# A nanobody against a Corynebacterium LuxR family regulator

The nanobody covers a mostly helical surface on its target, a LuxR family transcriptional regulator from Corynebacterium. Leucines and threonines lie there among charged side chains, with a phenylalanine-bearing loop alongside.

Target sequence: MSVPEKALSVPALSKRELEVVLTWLTSVSKREVGKLLGVSEDTVRTHIARVRGKYMSVGRPASTKSDLMLRLMQDGFFDHRNA

Starting nanobody (VHH): QVKLEESGGGLVQAGRSLRLSCAASEHISNFLWIGWFRQAPGKERESVAVIFNLAESISYADSVKGRFTISRDNAKKTLYLQMNSLKPEDTAVYYCAALRLGANPGISWGQGTQVTVSS

Structure prediction before any mutation:
Amino acid sequence: MSVPEKALSVPALSKRELEVVLTWLTSVSKREVGKLLGVSEDTVRTHIARVRGKYMSVGRPASTKSDLMLRLMQDGFFDHRNA
Amino acid sequence: QVKLEESGGGLVQAGRSLRLSCAASEHISNFLWIGWFRQAPGKERESVAVIFNLAESISYADSVKGRFTISRDNAKKTLYLQMNSLKPEDTAVYYCAALRLGANPGISWGQGTQVTVSS
């Protein structure tokens, strides 16, 4: 029986969190994300904060937009069309 | 490169119906989301109806609920908007837009189709 290799701790992100954050990472502003997805800018901010909190809880903080993009790329979330 | 092309707009009397089509260059299911947006003169663009393929849900603006229906035909690579009980305040340029992920993620927009509702 093989010992598993250490793997990145991927947080459990909801489908809605992913839709919001991935849209934000391909867009220019949280306000524009809200307009595109039909939710308030506050709702967009809340979802982004939850995602960042989830990454912090697994020891992989994502305090900047660039950090969060890197985390999501490392975890394979940008190839999501196949879900 | 995703291409989106809207059609079906026109001038119509209030209370009547129109159906818009958006021809996409790939299957509708390939997008994280795809939907209809509109912009009236002097106003900001707003979402009208969006299909979220990951969450498998549909969102409608409150102003169109019960009157508009978004649908798709994945085999024909076409997104539809059925607009019933049209009102003058529905007058706008209607756009199809979609987000594709993958190696070159991004939002693609169509050129728009004018809908004018006369009283």

All structures and outcomes here are computed, not measured, with each predicted complex judged at its interface. Numbering runs sequentially along each chain and follows no antibody scheme.

At the start, the binder's CDR1 and CDR2 loops gather around target Glu19, while CDR3 reaches target Thr26 and Phe78. The framework rests on target Leu36 and forms salt bridges nearby. Each candidate adds mutations to the best design so far and is compared with it.

## The loops around target Glu19

What happens with p.Ala55Ser in CDR2 and p.Pro105Leu in CDR3? The modelled interaction gets stronger, and both mutations are carried forward. Binder Ser55 keeps alanine's backbone hydrogen bond to target Glu19 and adds another through its hydroxyl. Where proline touched only target Phe78, binder Leu105 also reaches Leu25 and Thr26. Either gain could help offset two losses: binder Leu101's contact with target Leu22, and binder Gly102's backbone hydrogen bond to target Phe78.

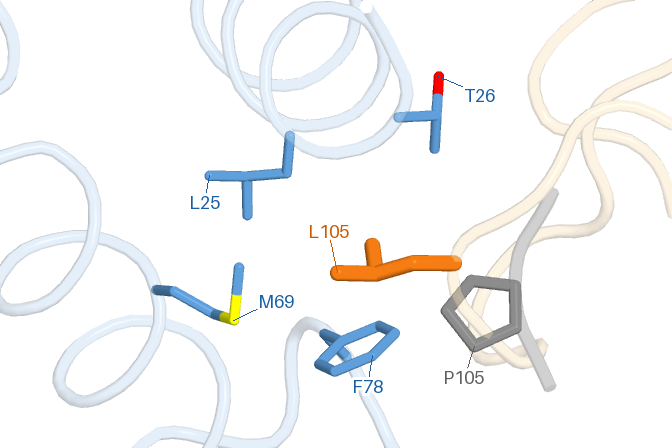
The p.Pro105Leu site, with the old side chain in gray, the new one in orange, and target Leu25, Thr26, Met69 and Phe78 in blue. Dashes in these pictures mark polar contacts in a single prediction; the text counts only contacts that most of the models share.

How does CDR2 respond to p.Asn53Gln with p.Leu54Lys? The pair is predicted to be severely damaging. Binder Asn53 only grazed target Glu19, but Leu54 lay against target Lys15, Leu18 and Glu19. The candidate cannot be placed reliably on the target, so its new contacts are unknown.

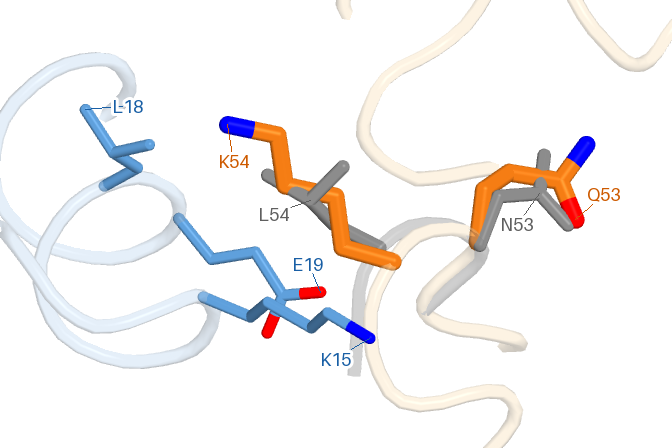
Mutations p.Leu54Lys and p.Asn53Gln near target Lys15, Leu18 and Glu19, with the candidate laid onto the earlier design's pose.

What about p.Leu54Glu, with p.Asn104Tyr in CDR3? The modelled interaction gets much weaker. Binder Glu54 still touches target Lys15 and Glu19, but loses Leu18 and the backbone hydrogen bond to Glu19, perhaps because two carboxylates make poor neighbours. Binder Asn104 brushed target Asp79, whereas the tyrosine finds no lasting partner.

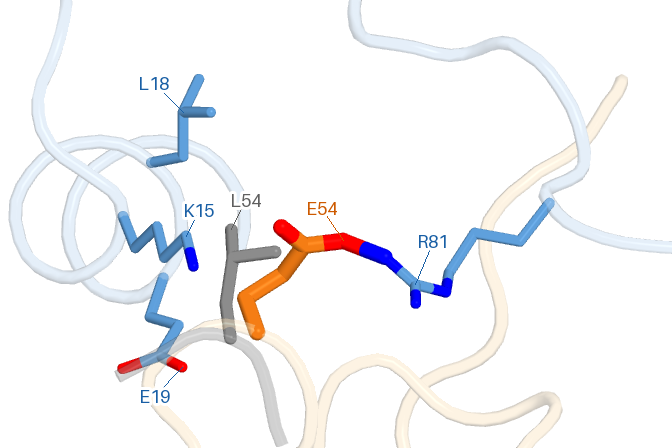
The p.Leu54Glu site with target Lys15, Leu18, Glu19 and Arg81.

How do p.Leu32Phe in CDR1 and p.Ser59Lys in CDR2 fare? Predicted binding falls sharply. Binder Phe32 keeps leucine's contact with target Leu22 but loses Glu19. Binder Ser59 skimmed target Leu37 and Gly38, while the lysine brings a positive charge close to target Arg16. Both ring bulk and charge repulsion are plausible causes.

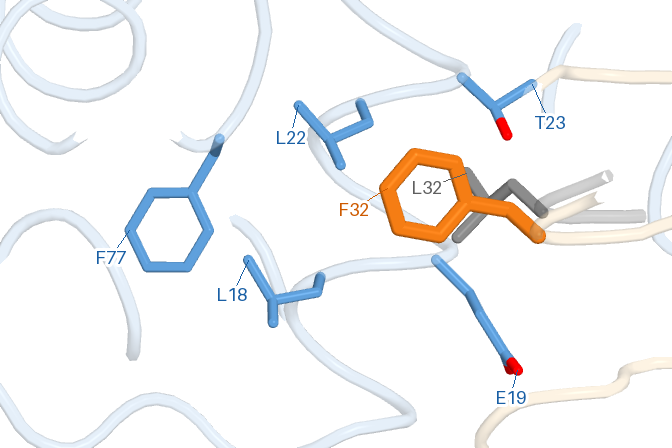
The p.Leu32Phe site with target Leu18, Glu19, Leu22, Thr23 and Phe77.

What does p.Leu32Val do on its own? It is predicted to be advantageous and joins the best design so far. Binder Val32 stays against target Glu19 and lets go of Leu22, which binder Leu99 now touches. Binder Ser55 also gains contact with target Lys15. The shorter side chain may give its neighbours room to settle.

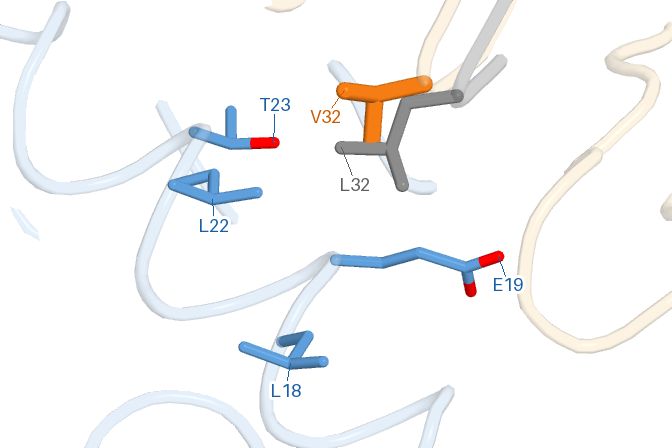
The p.Leu32Val site with target Leu18, Glu19, Leu22 and Thr23.

What follows from p.Leu54His with CDR3's p.Ala103Lys? The modelled interaction weakens greatly. Binder His54 keeps target Lys15 and Glu19, including the backbone hydrogen bond, but loses Leu18. A polar ring may suit this spot less well than leucine. Binder Lys103 trades alanine's packing against target His80 for glancing contacts from Asp79 to Asn82, which could also contribute.

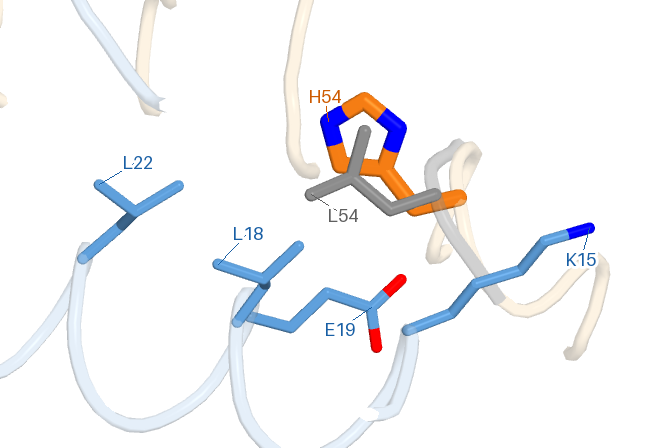
The p.Leu54His site with target Lys15, Leu18, Glu19 and Leu22.

What is the effect of removing a CDR2 side chain with p.Phe52Gly? The mutation is predicted to be damaging. Binder Phe52 spanned target Glu19 and Leu37, while glycine hardly reaches Glu19. Binder Ser47 and Ser59 gain hydrogen bonds to the target backbone at Lys35 and Leu37, but these apparently cannot replace the ring's broad nonpolar surface.

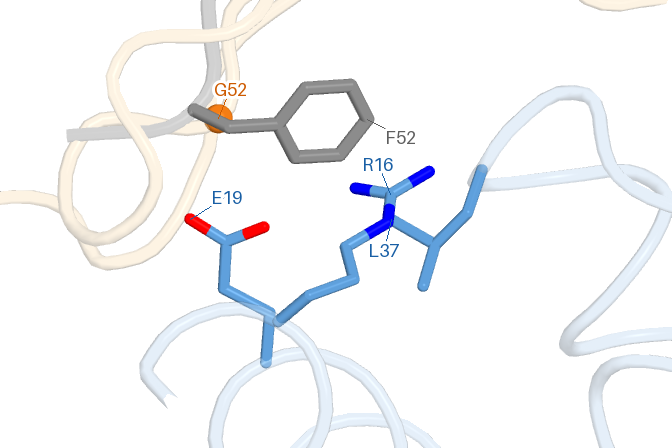
The p.Phe52Gly site with target Arg16, Glu19 and Leu37.

## The helical face and its CDR2 edge

Where do the CDR3 mutations p.Ala103Met and p.Ile107Val lead? They give a weaker modelled interaction. Binder Met103 loses alanine's contact with target His80. Binder Val107 lightly touches target Thr26 and Leu36, as isoleucine did, but no longer reaches Ser27. Binder Leu99 also leaves target Thr26, so reduced packing may outweigh the return of binder Gly102's backbone bond to target Phe78.

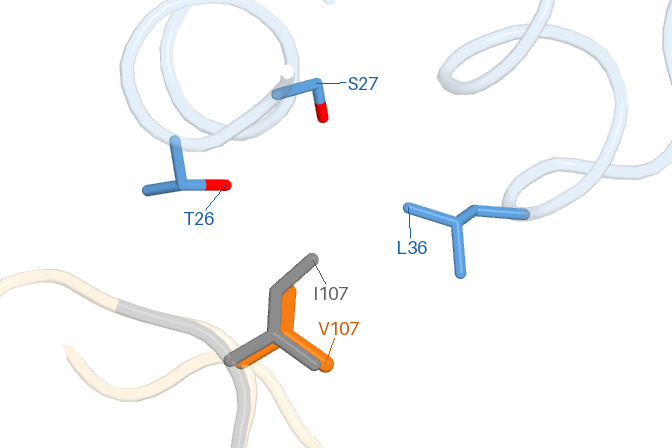
The p.Ile107Val site with target Thr26, Ser27 and Leu36.

How does p.Ser55Lys combine with p.Ala103Pro? Together they are predicted to be highly damaging. Binder Lys55 keeps the backbone hydrogen bond to target Glu19, but loses serine's side-chain bond and lies against the similarly charged target Arg16. Binder Pro103 gives up contact with target His80. The lost bond and repulsion offer a likely explanation, though the proline's share is unknown.

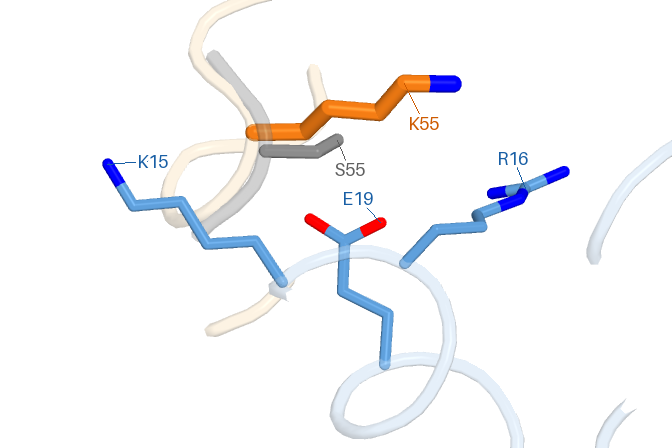
The p.Ser55Lys site with target Lys15, Arg16 and Glu19.

What if p.Ser55Ala alone restores the starting residue? The modelled interaction becomes far weaker. Binder Ala55 retains the backbone hydrogen bond to target Glu19 but loses the side-chain bond and the contact with target Lys15. Since only a hydroxyl has been removed, this is good evidence that its bond to the carboxylate matters in this design.

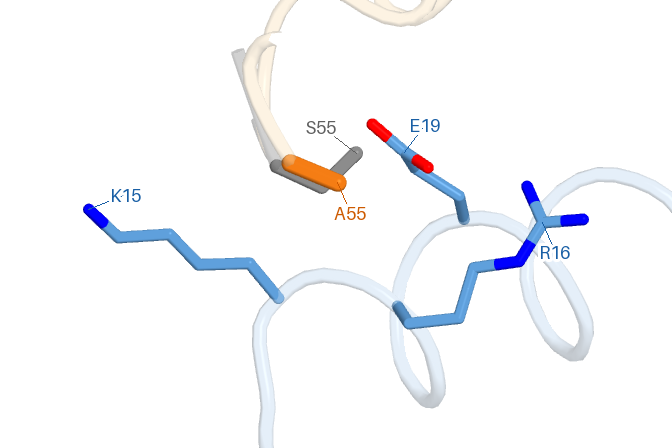
The p.Ser55Ala site with target Lys15, Arg16 and Glu19.

What comes of p.Trp33Gln in CDR1 with p.Ile107Trp in CDR3? A large loss of binding is predicted. Binder Gln33 preserves tryptophan's hydrogen bond to target Thr23 but not its packing against Leu36 and Leu37. Binder Trp107 improves on isoleucine's light touch, bonding to target Thr26 and resting on Leu36, while binder Leu54 and Ser55 lose target Lys15. The new ring seems unable to stand in for the old one.

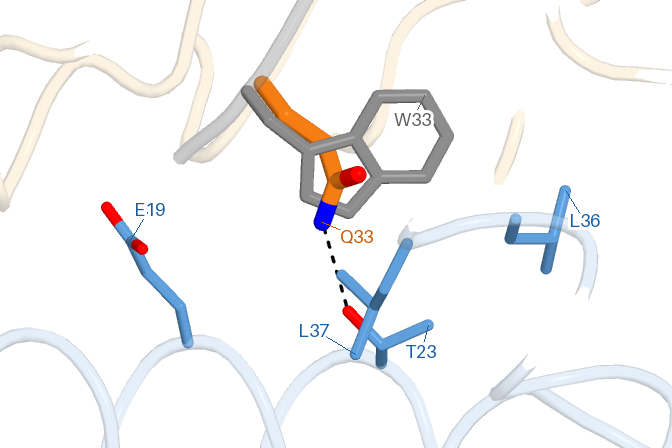
The p.Trp33Gln site with target Glu19, Thr23, Leu36 and Leu37.

How does a candidate with p.Phe52Val and CDR3's p.Arg100Ser compare? Its modelled interaction is much weaker. Binder Val52 touches target Glu19 but, unlike phenylalanine, misses Leu37. Binder Leu54 also loses its backbone bond to target Glu19, and binder Leu105 leaves target Leu25. Neither residue at binder position 100 holds a stable contact, which points toward the missing ring, although an effect on loop shape remains possible.

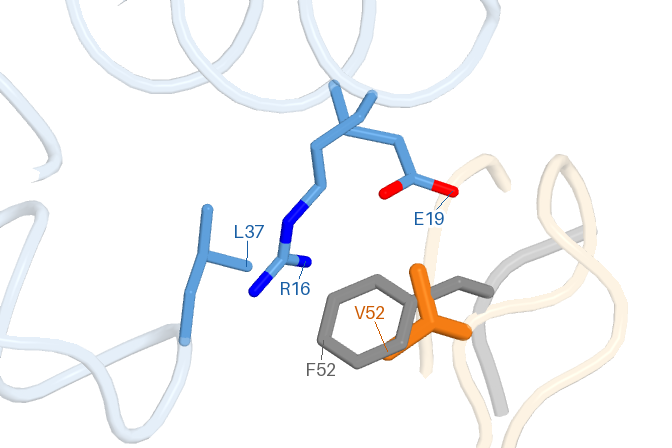
The p.Phe52Val site with target Arg16, Glu19 and Leu37.

What happens when p.Leu54Arg accompanies p.Gly106Thr in CDR3? The predicted damage is severe, and the nanobody adopts a different pose. Binder Arg54 lies against target Val28, away from leucine's partners Lys15, Leu18 and Glu19. Binder Thr106 loses glycine's faint contact with target Thr26. Every charged or polar replacement for Leu54 has fared badly, suggesting a nonpolar preference, though each came with a second mutation.

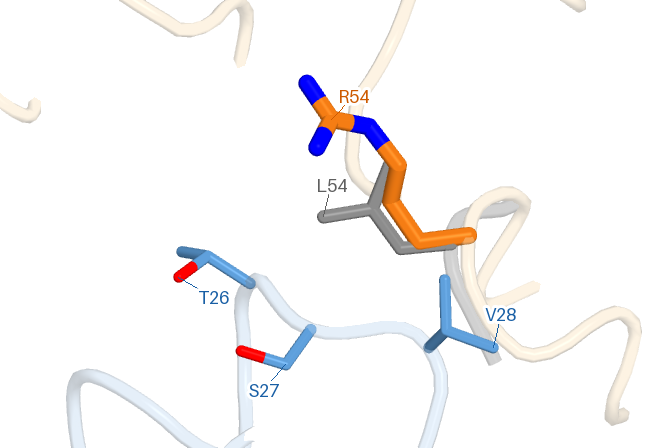
The p.Leu54Arg site with target Thr26, Ser27 and Val28, with the old binder laid onto the new pose.

## CDR3 and CDR2 on either side of the site

What do the neighbouring CDR3 mutations p.Gly102Tyr and p.Ala103Pro bring? The modelled interaction strengthens, and both enter the best design so far. Binder Gly102 grazed target Phe78 and Asp79, yet tyrosine makes no persistent contact. Binder Pro103 exchanges alanine's packing on target His80 for a light touch on Asp79. Elsewhere, binder Glu44 gains packing against target Lys35, and binder Ser55 loses target Lys15. These contacts do not explain the gain, which might come from a stiffer loop.

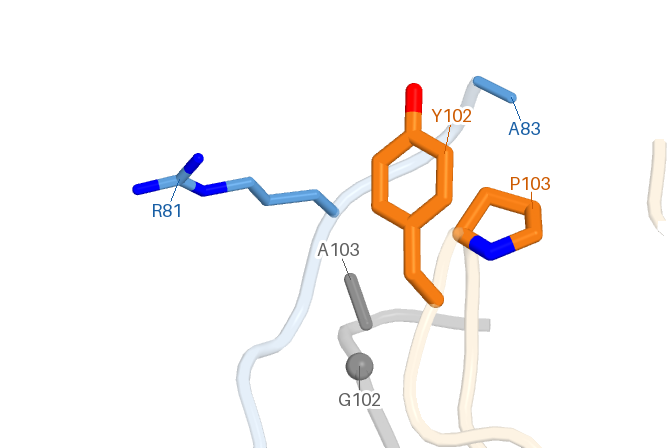
Mutations p.Ala103Pro and p.Gly102Tyr near target Arg81 and Ala83, with the old binder laid onto the new pose.

What results from p.Phe52Asn with p.Gly106Trp? This pair is predicted to be very damaging. Binder Asn52 touches target Glu19 and hydrogen-bonds to Arg16, but loses Leu37, as glycine and valine did. Binder Trp106 finds no steady partner where glycine brushed target Thr26. A new polar bond may again be poor compensation for the aromatic ring, though the tryptophan could also disturb CDR3.

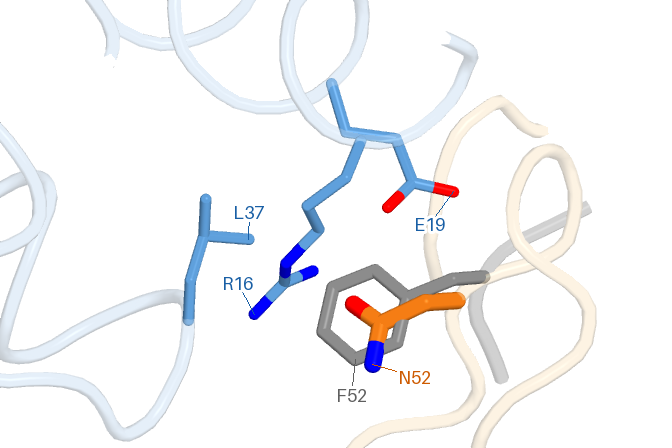
The p.Phe52Asn site with target Arg16, Glu19 and Leu37.

How does p.Leu101Phe alone affect CDR3? The modelled interaction gets weaker. Binder Leu101 only skimmed target Leu22 and the stretch from Phe77 to Asp79, whereas phenylalanine presses against Leu22 and Phe78. Binder Tyr102 also gains target His80, while binder Glu44 loses its packing on target Lys35. The contacts give no clear reason for the decline.

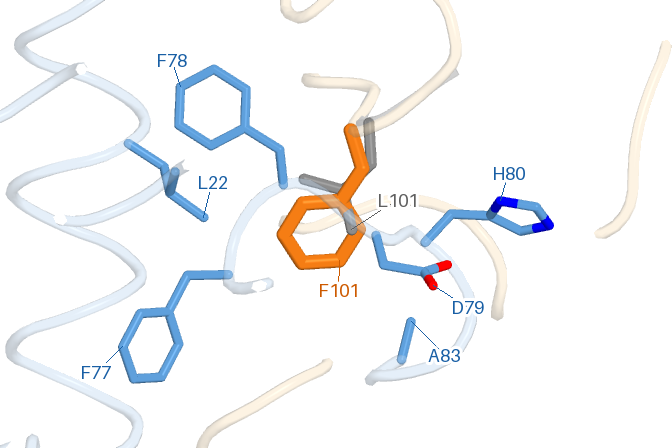
The p.Leu101Phe site with target Leu22, Phe77, Phe78, Asp79, His80 and Ala83.

What is the effect of p.Ser55Ile with p.Leu105Asp? Predicted binding drops steeply. Binder Ile55 touches target Lys15, Arg16 and Glu19 and keeps the backbone hydrogen bond, but has no hydroxyl to offer Glu19. Binder Asp105 loses all of leucine's packing against target Leu22, Leu25, Thr26 and Phe78, a largely nonpolar patch that probably disfavors a carboxylate. Either mutation could account for the loss.

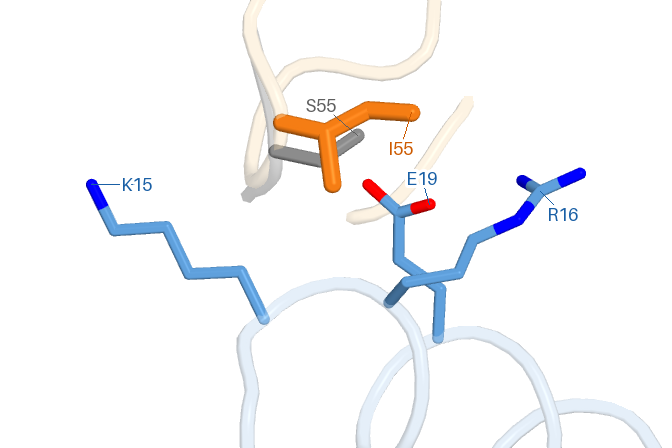
The p.Ser55Ile site with target Lys15, Arg16 and Glu19.

## The whole interface

The best design overall carries p.Leu32Val, p.Ala55Ser, p.Gly102Tyr, p.Ala103Pro and p.Pro105Leu. Its modelled interaction is far stronger than the starting nanobody's, and its interface is predicted with confidence.

Final nanobody: QVKLEESGGGLVQAGRSLRLSCAASEHISNFVWIGWFRQAPGKERESVAVIFNLSESISYADSVKGRFTISRDNAKKTLYLQMNSLKPEDTAVYYCAALRLYPNLGISWGQGTQVTVSS

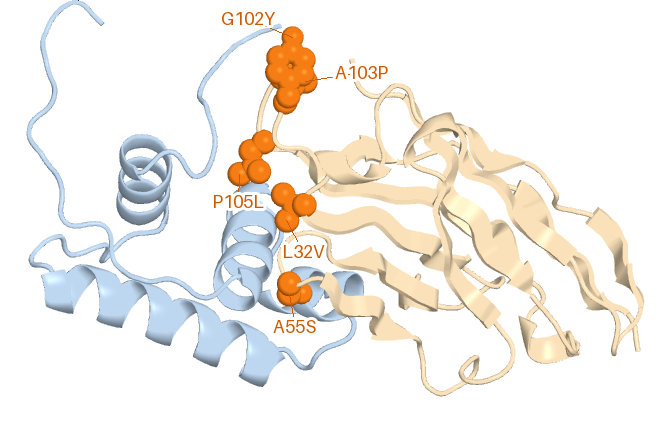
The final complex, with the target in pale blue, the binder in pale orange, and side chains that differ from the start as orange spheres.

Around target Glu19, the predictions favor a small hydrogen-bond donor at binder position 55, a compact valine at 32 and an aromatic ring at 52 that also reaches target Leu37. Each of these is supported by a single mutation.

Paired mutations lend less direct support to binder Leu54 against target Lys15 and Glu19, binder Trp33 across target Thr23, Leu36 and Leu37, and binder Leu105 on the patch from target Leu22 to Phe78. Binder Tyr102 and Pro103 are favored together despite little contact. Binder Leu99 and Ile107 complete the helical packing, while the unmutated framework covers target Leu36 with Phe37 and Trp109 and pairs Glu44 with target Arg31 and Lys35.

The predictions argue against positive charge near target Arg16, charged or polar replacements for binder Leu54 and Leu105, and smaller side chains at binder positions 33 and 52. They also discourage adding bulk merely to gain contacts, as at binder position 101. They favor a binder that covers the target's leucines with well-fitted nonpolar side chains and offers Glu19 a serine hydroxyl.